Antibody Fv against a bacterial methyltransferase: mutation notes

The target is a methyltransferase from Bacteria; the sequence shown may be only one domain of it.

Target sequence: MSNDTATATTTQSTWVASGPAGAVGSIHRTGDGFAIRVGREADYHGAYPTLDVAKRAMHAALGPGADRPEFTEH

Starting antibody Fv, heavy chain (HC) and light chain (LC): VH: EVQLVESGGGLVQPGGSLRLSCAASGFTLGWRVMHWVRQAPGQGLEWVAYIFALIGGTSYADSVKGRFTISADTSKNTAYLQMNSLRAEDTAVYYCARLTIRIDSSGRPSYRFYWGQGTLVTVSS VL: DIQMTQSPSSLSASVGDRVTITCRASQSSSYSFAWYQQKPGKAPKLLIYSATNLESGVPSRFSGSRSGTDFTLTISSLQPEDFATYYCQQYSSSTSVLTFGQGTKVEIK

Numbering is sequential along each chain, and a residue named without HC or LC belongs to the target. Every structure and every binding outcome here is computed; none has been measured in an experiment.

Once leucine is introduced in place of HC Phe52 (CDR-H2) and serine in place of HC Ile101 (CDR-H3), the binder is predicted to become a far weaker binder. In the starting design, Phe52 covers Gly46, Ala47 and Tyr48. Ile101 lies against Ala35 and the stretch from Tyr44 to Ala47, and its backbone hydrogen-bonds with that of Tyr44. With both mutations the model finds no trustworthy placement for the antibody. Small, polar Ser101 probably gives up greasy contact, but the pair can't be separated. The starting design remains the incumbent.

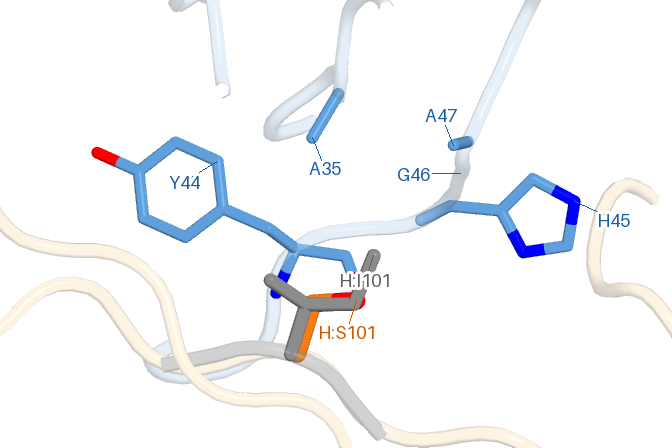
Serine in place of HC Ile101, with the old side chain in gray, the new one in orange and the target's Ala35, Tyr44, His45, Gly46 and Ala47 in blue. These views use one predicted model apiece and draw its polar contacts as dashes; some don't hold up in repeat predictions, and the text doesn't count them.

The next variant has serine in place of HC Leu99 and of HC Thr100 (both CDR-H3), histidine in place of LC Tyr91 and isoleucine in place of LC Val97 (both CDR-L3). If I had to sum up these mutations in a word, it'd be worse, going by the prediction. Yet Ser99 gains a side-chain hydrogen bond to the backbone of Gly46, where Leu99 only grazed Gly46 and Ala47, and Ser100 still touches Asp43 as Thr100 did. His91 loses Tyr91's light touch on Gly46 and Ala47; position 97 is idle either way. HC Trp31 even picks up Ile36 and a backbone hydrogen bond to Tyr48. The contacts don't account for the drop, and the incumbent is unchanged.

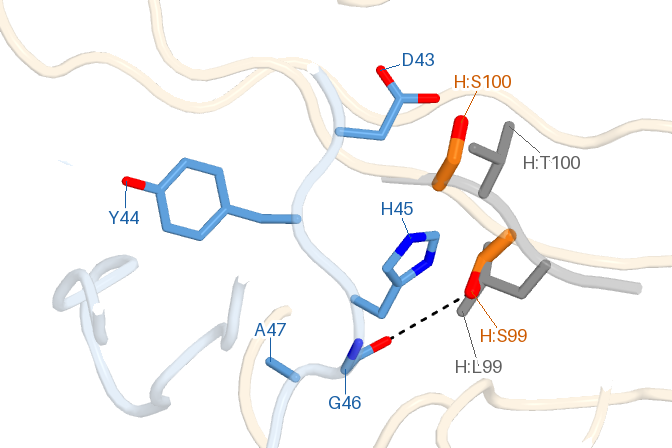
Serine in place of HC Leu99 and of HC Thr100, near Asp43, Tyr44, His45, Gly46 and Ala47.

It would seem that asparagine in place of HC Val33 (CDR-H1), glutamine in place of HC Ile101 and lysine in place of HC Arg102 (both CDR-H3) leave predicted affinity for the target much lower. Val33 rests on Gly46, Ile101 fills the same patch as before, and Arg102 touches Ala42 and Asp43 while forming a salt bridge with Asp43. None of this can be traced in the variant, whose pose is unreliable. Lysine keeps the positive charge, so the polar side chains at 33 and 101 are the likelier trouble, though that is inference. The incumbent keeps its place.

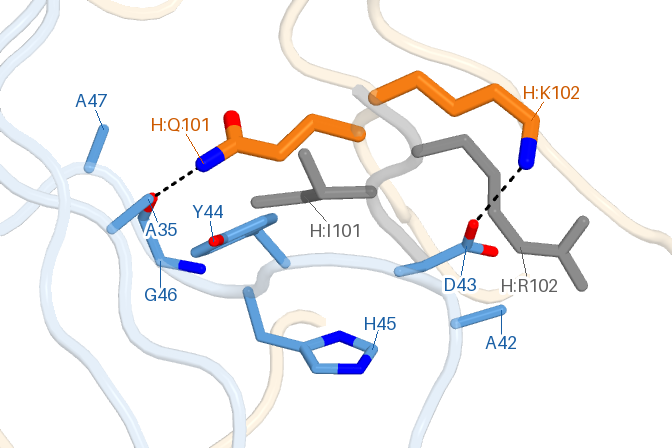
Glutamine in place of HC Ile101 and lysine in place of HC Arg102, near Ala35, Ala42, Asp43, Tyr44, His45, Gly46 and Ala47.

It seems that the variant with arginine in place of HC Trp31, leucine in place of HC Val33 (both CDR-H1) and tyrosine in place of HC Pro109 (CDR-H3) binds the target more strongly than the incumbent, as modelled. Trp31 had no lasting contact. Arg31 lies on Val38 and His45, makes a backbone hydrogen bond to His45 and forms a salt bridge with Glu41, a natural match of charges. Leu33 merely brushes Gly46. Pro109 touched only Thr30; Tyr109 covers Thr9, Thr10, Thr11 and Thr30, shares a backbone hydrogen bond with Thr9, and hydrogen-bonds through its side chain to the backbone of Gly31. The pose shifts, bringing HC Ile103 and HC Gly107 to Thr11 and costing HC Arg102 its packing on Ala42 and Asp43. Credit belongs to the set. All three mutations carry forward in the new incumbent.

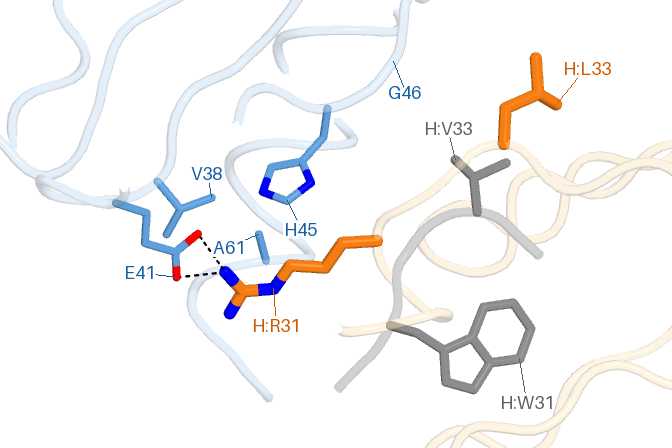
Arginine in place of HC Trp31 and leucine in place of HC Val33, near Val38, Glu41, His45, Gly46 and Ala61.

With phenylalanine in place of HC Ile101 (CDR-H3), asparagine in place of LC Tyr31 (CDR-L1), isoleucine in place of LC Thr52 (CDR-L2) and asparagine in place of LC Ser92 (CDR-L3), the binder may well bind the target far less avidly, the model suggests. In the incumbent, Ile101 packs against Ala35, Tyr44, Gly46 and Ala47, LC Tyr31 covers Gly31 and Asp32, Thr52 touches Ala6, and Ser92 hydrogen-bonds to Asp32. The variant has no dependable pose. Phenylalanine may be too bulky for isoleucine's place, but any of the four could be at fault. Nothing carries forward.

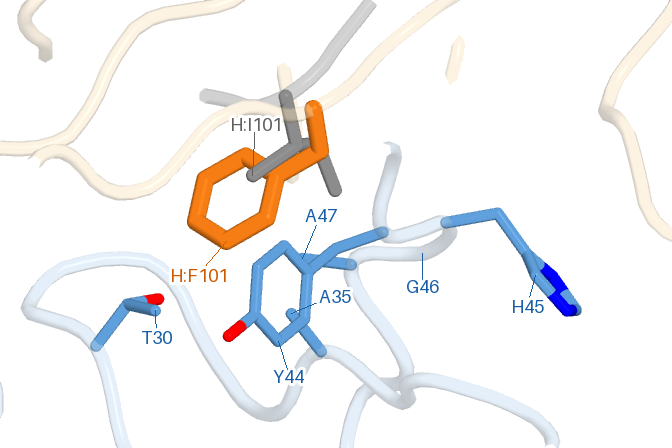
Phenylalanine in place of HC Ile101, near Thr30, Ala35, Tyr44, His45, Gly46 and Ala47.

Once valine is introduced in place of HC Ile101 and leucine in place of HC Tyr109, both in CDR-H3, the binder is predicted to become a much weaker binder. Valine is only slightly smaller than isoleucine and just as greasy. Leucine is the bigger change: it has no hydroxyl with which to replace Tyr109's side-chain hydrogen bond to the backbone of Gly31, which may matter here. The antibody's placement is again uncertain, so the two effects stay tangled. The incumbent holds.

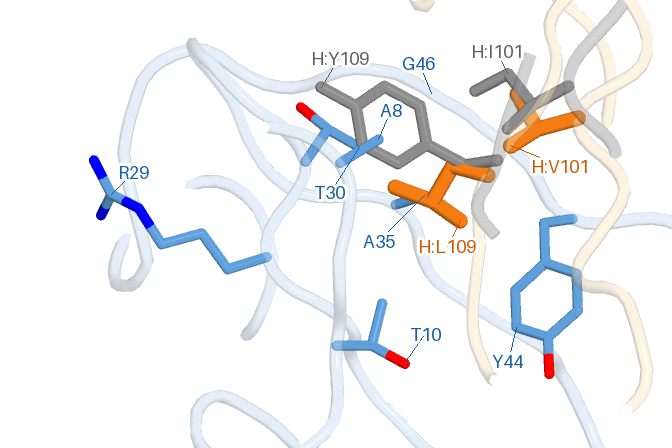
Leucine in place of HC Tyr109 and valine in place of HC Ile101, near Ala8, Thr10, Arg29, Thr30, Ala35, Tyr44 and Gly46.

Next come serine in place of HC Leu54 (CDR-H2), asparagine in place of HC Gly107 and arginine in place of HC Tyr109 (both CDR-H3). If I had to sum up this variant in two words, they'd be far worse, on the computed result. Leu54 sits on a small greasy patch of Ala57, Ala60 and Ala61, Gly107 shares a backbone hydrogen bond with Thr11, and Tyr109 spans Thr9 to Thr11 and Thr30. The model can't place the variant with confidence. Swapping leucine for small, polar serine against alanines is a plausible cost, but not one isolated here. The incumbent stays.

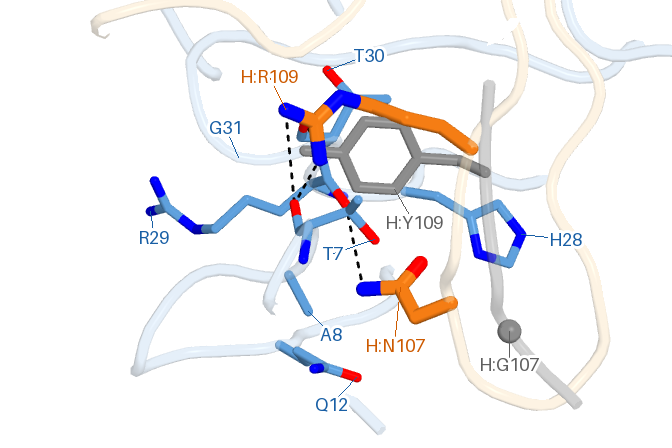
Arginine in place of HC Tyr109 and asparagine in place of HC Gly107, near Thr7, Ala8, Gln12, His28, Arg29, Thr30 and Gly31.

It would seem that serine in place of both HC Leu54 (CDR-H2) and LC Tyr31 (CDR-L1) leaves predicted affinity for the target far lower. This time the pose can be read. HC Ser54 just skims Ala60, leaving Ala57 and Ala61 uncovered, as might be expected of so short and polar a side chain. LC Ser31 trades Tyr31's packing on Gly31 and Asp32 for a hydrogen bond to Asp32. HC Phe52 gains Pro49, while HC Arg108 loses Ala8. Neither mutation is kept.

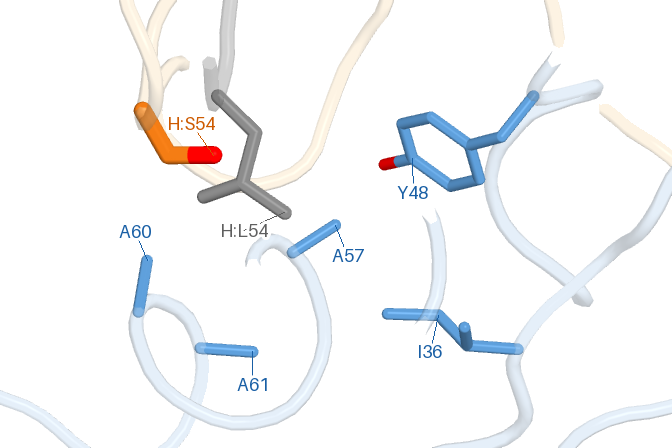
Serine in place of HC Leu54, near Ile36, Tyr48, Ala57, Ala60 and Ala61.

It seems that the variant with leucine in place of HC Phe52 (CDR-H2) and arginine in place of LC Tyr31 (CDR-L1) binds the target far less strongly than the incumbent, by prediction. Leu52 holds on to Tyr48 but lets go of Gly46 and Ala47. LC Arg31 finds no stable partner, although Asp32, which Tyr31 covered, carries the opposite charge. The pose moves, and HC Ile103, Gly107 and Arg108 lose their contacts with Thr11 and Ala8. These losses fit the weaker prediction without saying which mutation causes it. The incumbent remains.

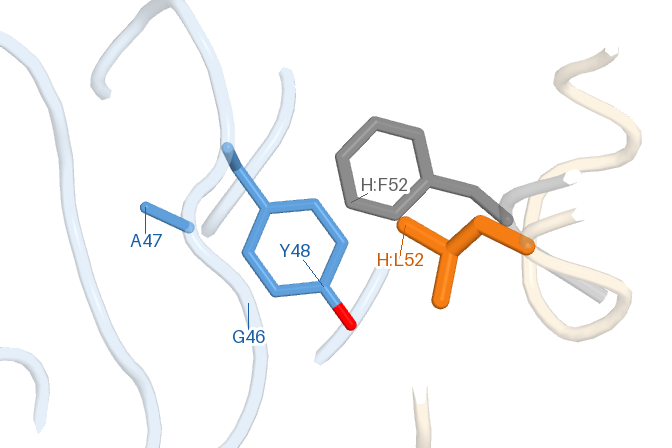
Leucine in place of HC Phe52, near Gly46, Ala47 and Tyr48.

With serine in place of HC Arg108, proline in place of HC Tyr109 (both CDR-H3) and serine in place of LC Tyr31 (CDR-L1), the binder may well bind the target much less avidly, according to the model. Arg108 had packed on Ala8 and Thr9; Ser108 touches nothing steadily, nor does LC Ser31. Pro109 keeps Thr30 alone. It has neither tyrosine's ring nor its hydroxyl, which probably explains the lost reach. The pose shifts, and HC Ile103 and Gly107 leave Thr11. The incumbent is retained.

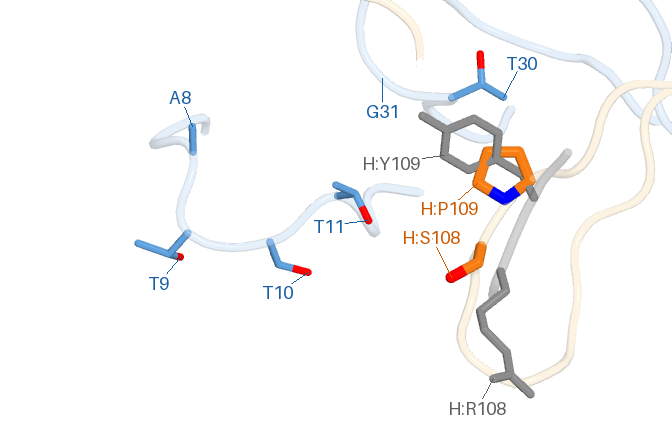
Proline in place of HC Tyr109 and serine in place of HC Arg108, near Ala8, Thr9, Thr10, Thr11, Thr30 and Gly31.

Once tryptophan is introduced in place of HC Tyr109 (CDR-H3), threonine in place of LC Ser29 (CDR-L1) and arginine in place of LC Ser93 (CDR-L3), the binder is predicted to become a weaker binder. Trp109 packs on Ala8, His28, Thr30 and Tyr44, but the hydrogen bonds to Thr9 and Gly31 are gone; it offers aromatic bulk without tyrosine's hydroxyl. LC Arg93 forms a salt bridge with Asp32, yet gives up Ser93's hydrogen bond to the backbone of Gly33 and its packing on Ala47. LC position 29 is idle throughout. The pose shifts, and the incumbent stands.

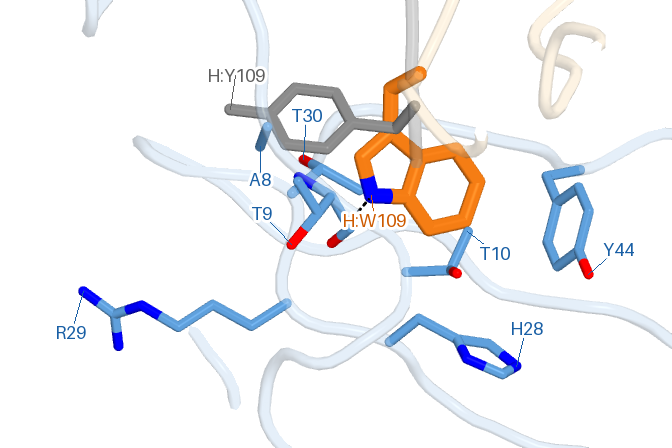
Tryptophan in place of HC Tyr109, near Ala8, Thr9, Thr10, His28, Arg29, Thr30 and Tyr44.

The next variant has tryptophan in place of HC Arg31 (CDR-H1), serine in place of LC Tyr31 (CDR-L1) and aspartate in place of LC Ser92 (CDR-L3). If I had to sum it up, it'd be far worse, in the model's estimate. HC Trp31 packs well, on Ile36, Val38, His45 and Ala61, but loses the salt bridge with Glu41, which HC Arg32 takes over at the expense of its own with Asp43. LC Ser31 makes no lasting contact. LC Asp92 loses Ser92's hydrogen bond to Asp32, perhaps because like charges repel. The incumbent goes unchanged.

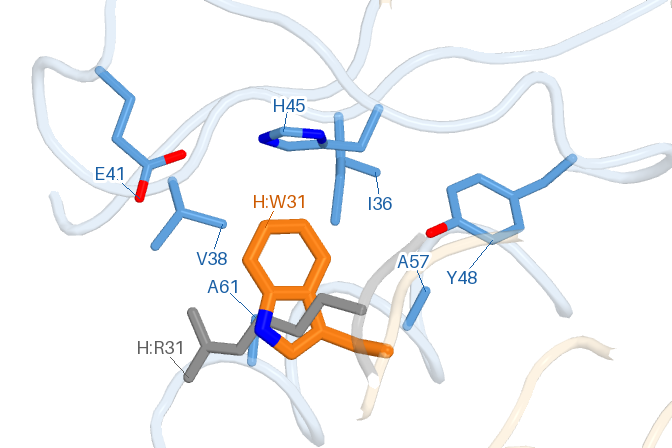
Tryptophan in place of HC Arg31, with the old binder laid onto the new pose, near Ile36, Val38, Glu41, His45, Tyr48, Ala57 and Ala61.

It would seem that phenylalanine in place of LC Tyr31 (CDR-L1) and asparagine in place of LC Ser50 (CDR-L2) leave predicted affinity for the target about where it was. Phe31 covers Gly31 and Asp32 just as Tyr31 did; the ring survives, and the missing hydroxyl had no recorded hydrogen bond. Asn50 newly touches Thr9, while HC Arg108 loses Ala8. Neither mutation is adopted.

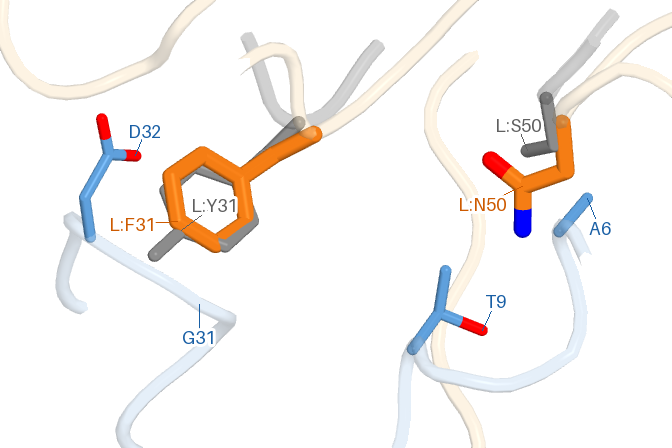
Phenylalanine in place of LC Tyr31 and asparagine in place of LC Ser50, near Ala6, Thr9, Gly31 and Asp32.

It seems that the variant with phenylalanine in place of HC Arg32 (CDR-H1), leucine in place of HC Phe52 (CDR-H2) and tryptophan in place of HC Ile103 (CDR-H3) binds the target far less strongly than the incumbent, as computed. Phe32 still touches Asp43 and His45 but can't keep Arg32's salt bridge with Asp43. Leu52 again retains only Tyr48. Trp103 packs on His28, Thr30, Ala35 and Tyr44 but leaves Thr11. The pose shifts and HC Tyr109 loses Thr9; tryptophan's extra bulk may contribute. The incumbent stays in place.

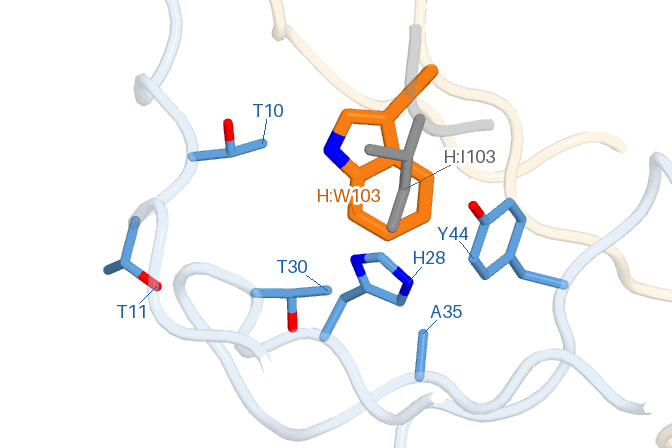
Tryptophan in place of HC Ile103, near Thr10, Thr11, His28, Thr30, Ala35 and Tyr44.

With serine in place of HC Arg32 (CDR-H1), HC Arg108 (CDR-H3) and LC Tyr31 (CDR-L1), and glutamate in place of HC Gly57 (CDR-H2), the binder may well bind the target more avidly, the prediction says. On paper much is lost: HC Ser32 and Ser108 make no steady contact, LC Ser31 barely reaches Asp32, and HC Ile103 and Gly107 leave Thr11. In return, HC Ile101 regains His45, Ile103 meets Thr30 and Tyr109 packs on Gly31. Glu57 only brushes Arg56, though their charges are complementary. The contacts don't fully explain the gain. All four mutations join the incumbent.

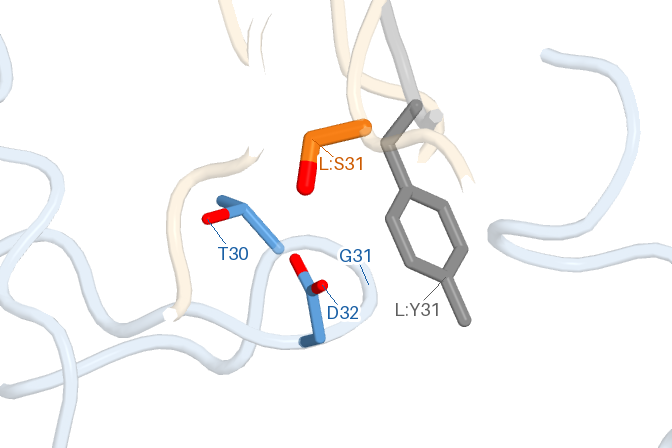
Serine in place of LC Tyr31, near Thr30, Gly31 and Asp32.

Once isoleucine is introduced in place of HC Phe52 (CDR-H2) and glycine in place of LC Ser96 (CDR-L3), the binder is predicted to become a tighter binder. Ile52 keeps Tyr48 but not Gly46 or Ala47, and Gly96 drops a faint touch on Ala47. The pose shifts: HC Arg31 gains a side-chain hydrogen bond to His45 and a backbone one to Tyr48, and HC Leu33 now packs on Gly46. HC Ile101 loses Ala47 and Leu54 loses Ala57. The firmer hold of CDR-H1 fits the gain, but which mutation brings it about is open. Both enter the new incumbent.

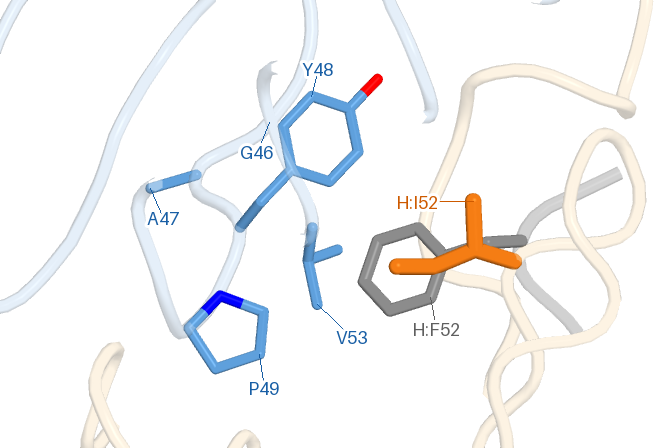
Isoleucine in place of HC Phe52, near Gly46, Ala47, Tyr48, Pro49 and Val53.

The next variant has tryptophan in place of HC Arg31 (CDR-H1) and leucine in place of HC Ile55 (CDR-H2). If I had to sum up the pair in a word, it'd be worse, as predicted. Trp31 packs on Val38, His45 and Ala61 and keeps the backbone hydrogen bond to Tyr48, but being uncharged it can't replace Arg31's salt bridge with Glu41. Leu55 touches Arg56 and Ala57 but loses Ile55's backbone hydrogen bond to Arg56. The incumbent is kept.

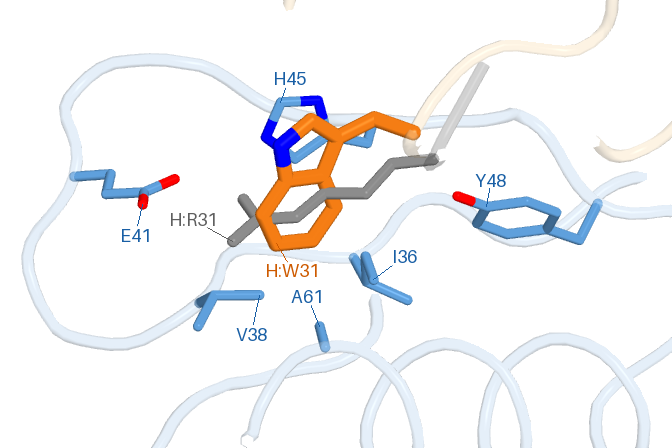
Tryptophan in place of HC Arg31, near Ile36, Val38, Glu41, His45, Tyr48 and Ala61.

It would seem that threonine in place of HC Leu33 (CDR-H1), glycine in place of LC Ser28 (CDR-L1) and leucine in place of LC Thr95 (CDR-L3) leave predicted affinity for the target lower. Leu33 packs on Gly46 and Tyr48; Thr33, smaller and more polar, only grazes that patch, a likely part of the loss. LC position 28 is idle in both, and Leu95 drops a slight touch on Pro49. HC Arg31 also loses its side-chain hydrogen bond to His45. The incumbent stands.

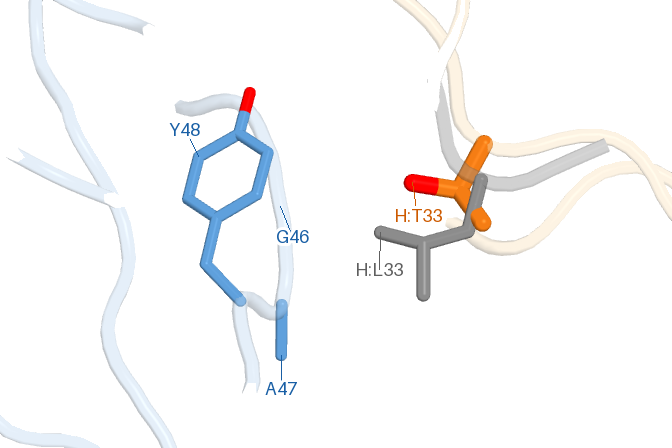
Threonine in place of HC Leu33, near Gly46, Ala47 and Tyr48.

The overall best is therefore the variant that brought in HC Ile52 and LC Gly96, on top of the mutations kept earlier. It is predicted to bind far more strongly than the starting design.

Final antibody Fv, HC and LC: VH: EVQLVESGGGLVQPGGSLRLSCAASGFTLGRSLMHWVRQAPGQGLEWVAYIIALIGETSYADSVKGRFTISADTSKNTAYLQMNSLRAEDTAVYYCARLTIRIDSSGSYSYRFYWGQGTLVTVSS VL: DIQMTQSPSSLSASVGDRVTITCRASQSSSSSFAWYQQKPGKAPKLLIYSATNLESGVPSRFSGSRSGTDFTLTISSLQPEDFATYYCQQYSSSTGVLTFGQGTKVEIK

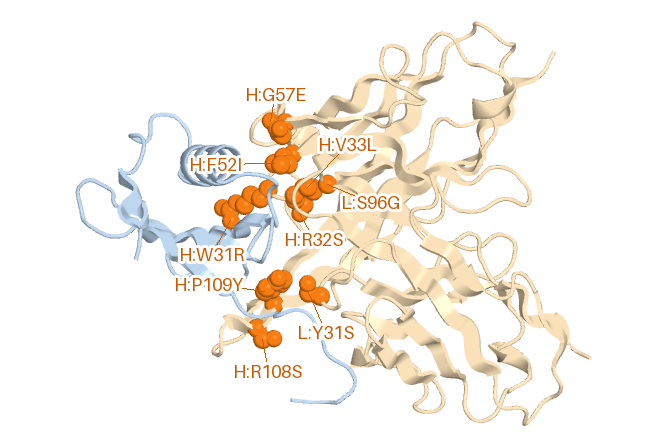
The whole final complex, with the target in pale blue, the binder in pale orange and the side chains that differ from the start as orange spheres.

What this target wants from a binder, so far as the predictions go, is a heavy chain that pairs greasy contacts with a few well-placed polar ones. At HC 31 they favor arginine, which answers Glu41 and reaches His45; tryptophan packs nicely there, but both variants carrying it come out weaker. At HC 33 and HC 54 they favor leucine, against Gly46 and Tyr48 and against Ala60 and Ala61. Polar replacements at either position appear only in weaker variants. HC 101 looks best as isoleucine, facing Ala35 and Tyr44 to Gly46: serine, glutamine, phenylalanine and valine all accompany large predicted losses, though never alone.

HC 109 favors tyrosine, whose ring covers Thr30 and whose side chain bonds to the backbone of Gly31. Leucine, arginine, proline and tryptophan all fare worse, again in company. At HC 52, isoleucine belongs to the best design and leucine only to weaker ones, but partner mutations blur that comparison. Glutamate at HC 57 is a sensible match for Arg56, with which it forms a salt bridge in the final model.

Serine at HC 32, HC 108 and LC 31 is compatible with the best design, so contacts there seem dispensable in that setting. LC Ser93 is worth keeping for its bond to the backbone of Gly33. The things to avoid are polar side chains against the greasy patches, added negative charge near Asp32, and trust in packing alone where a charge needs an answer.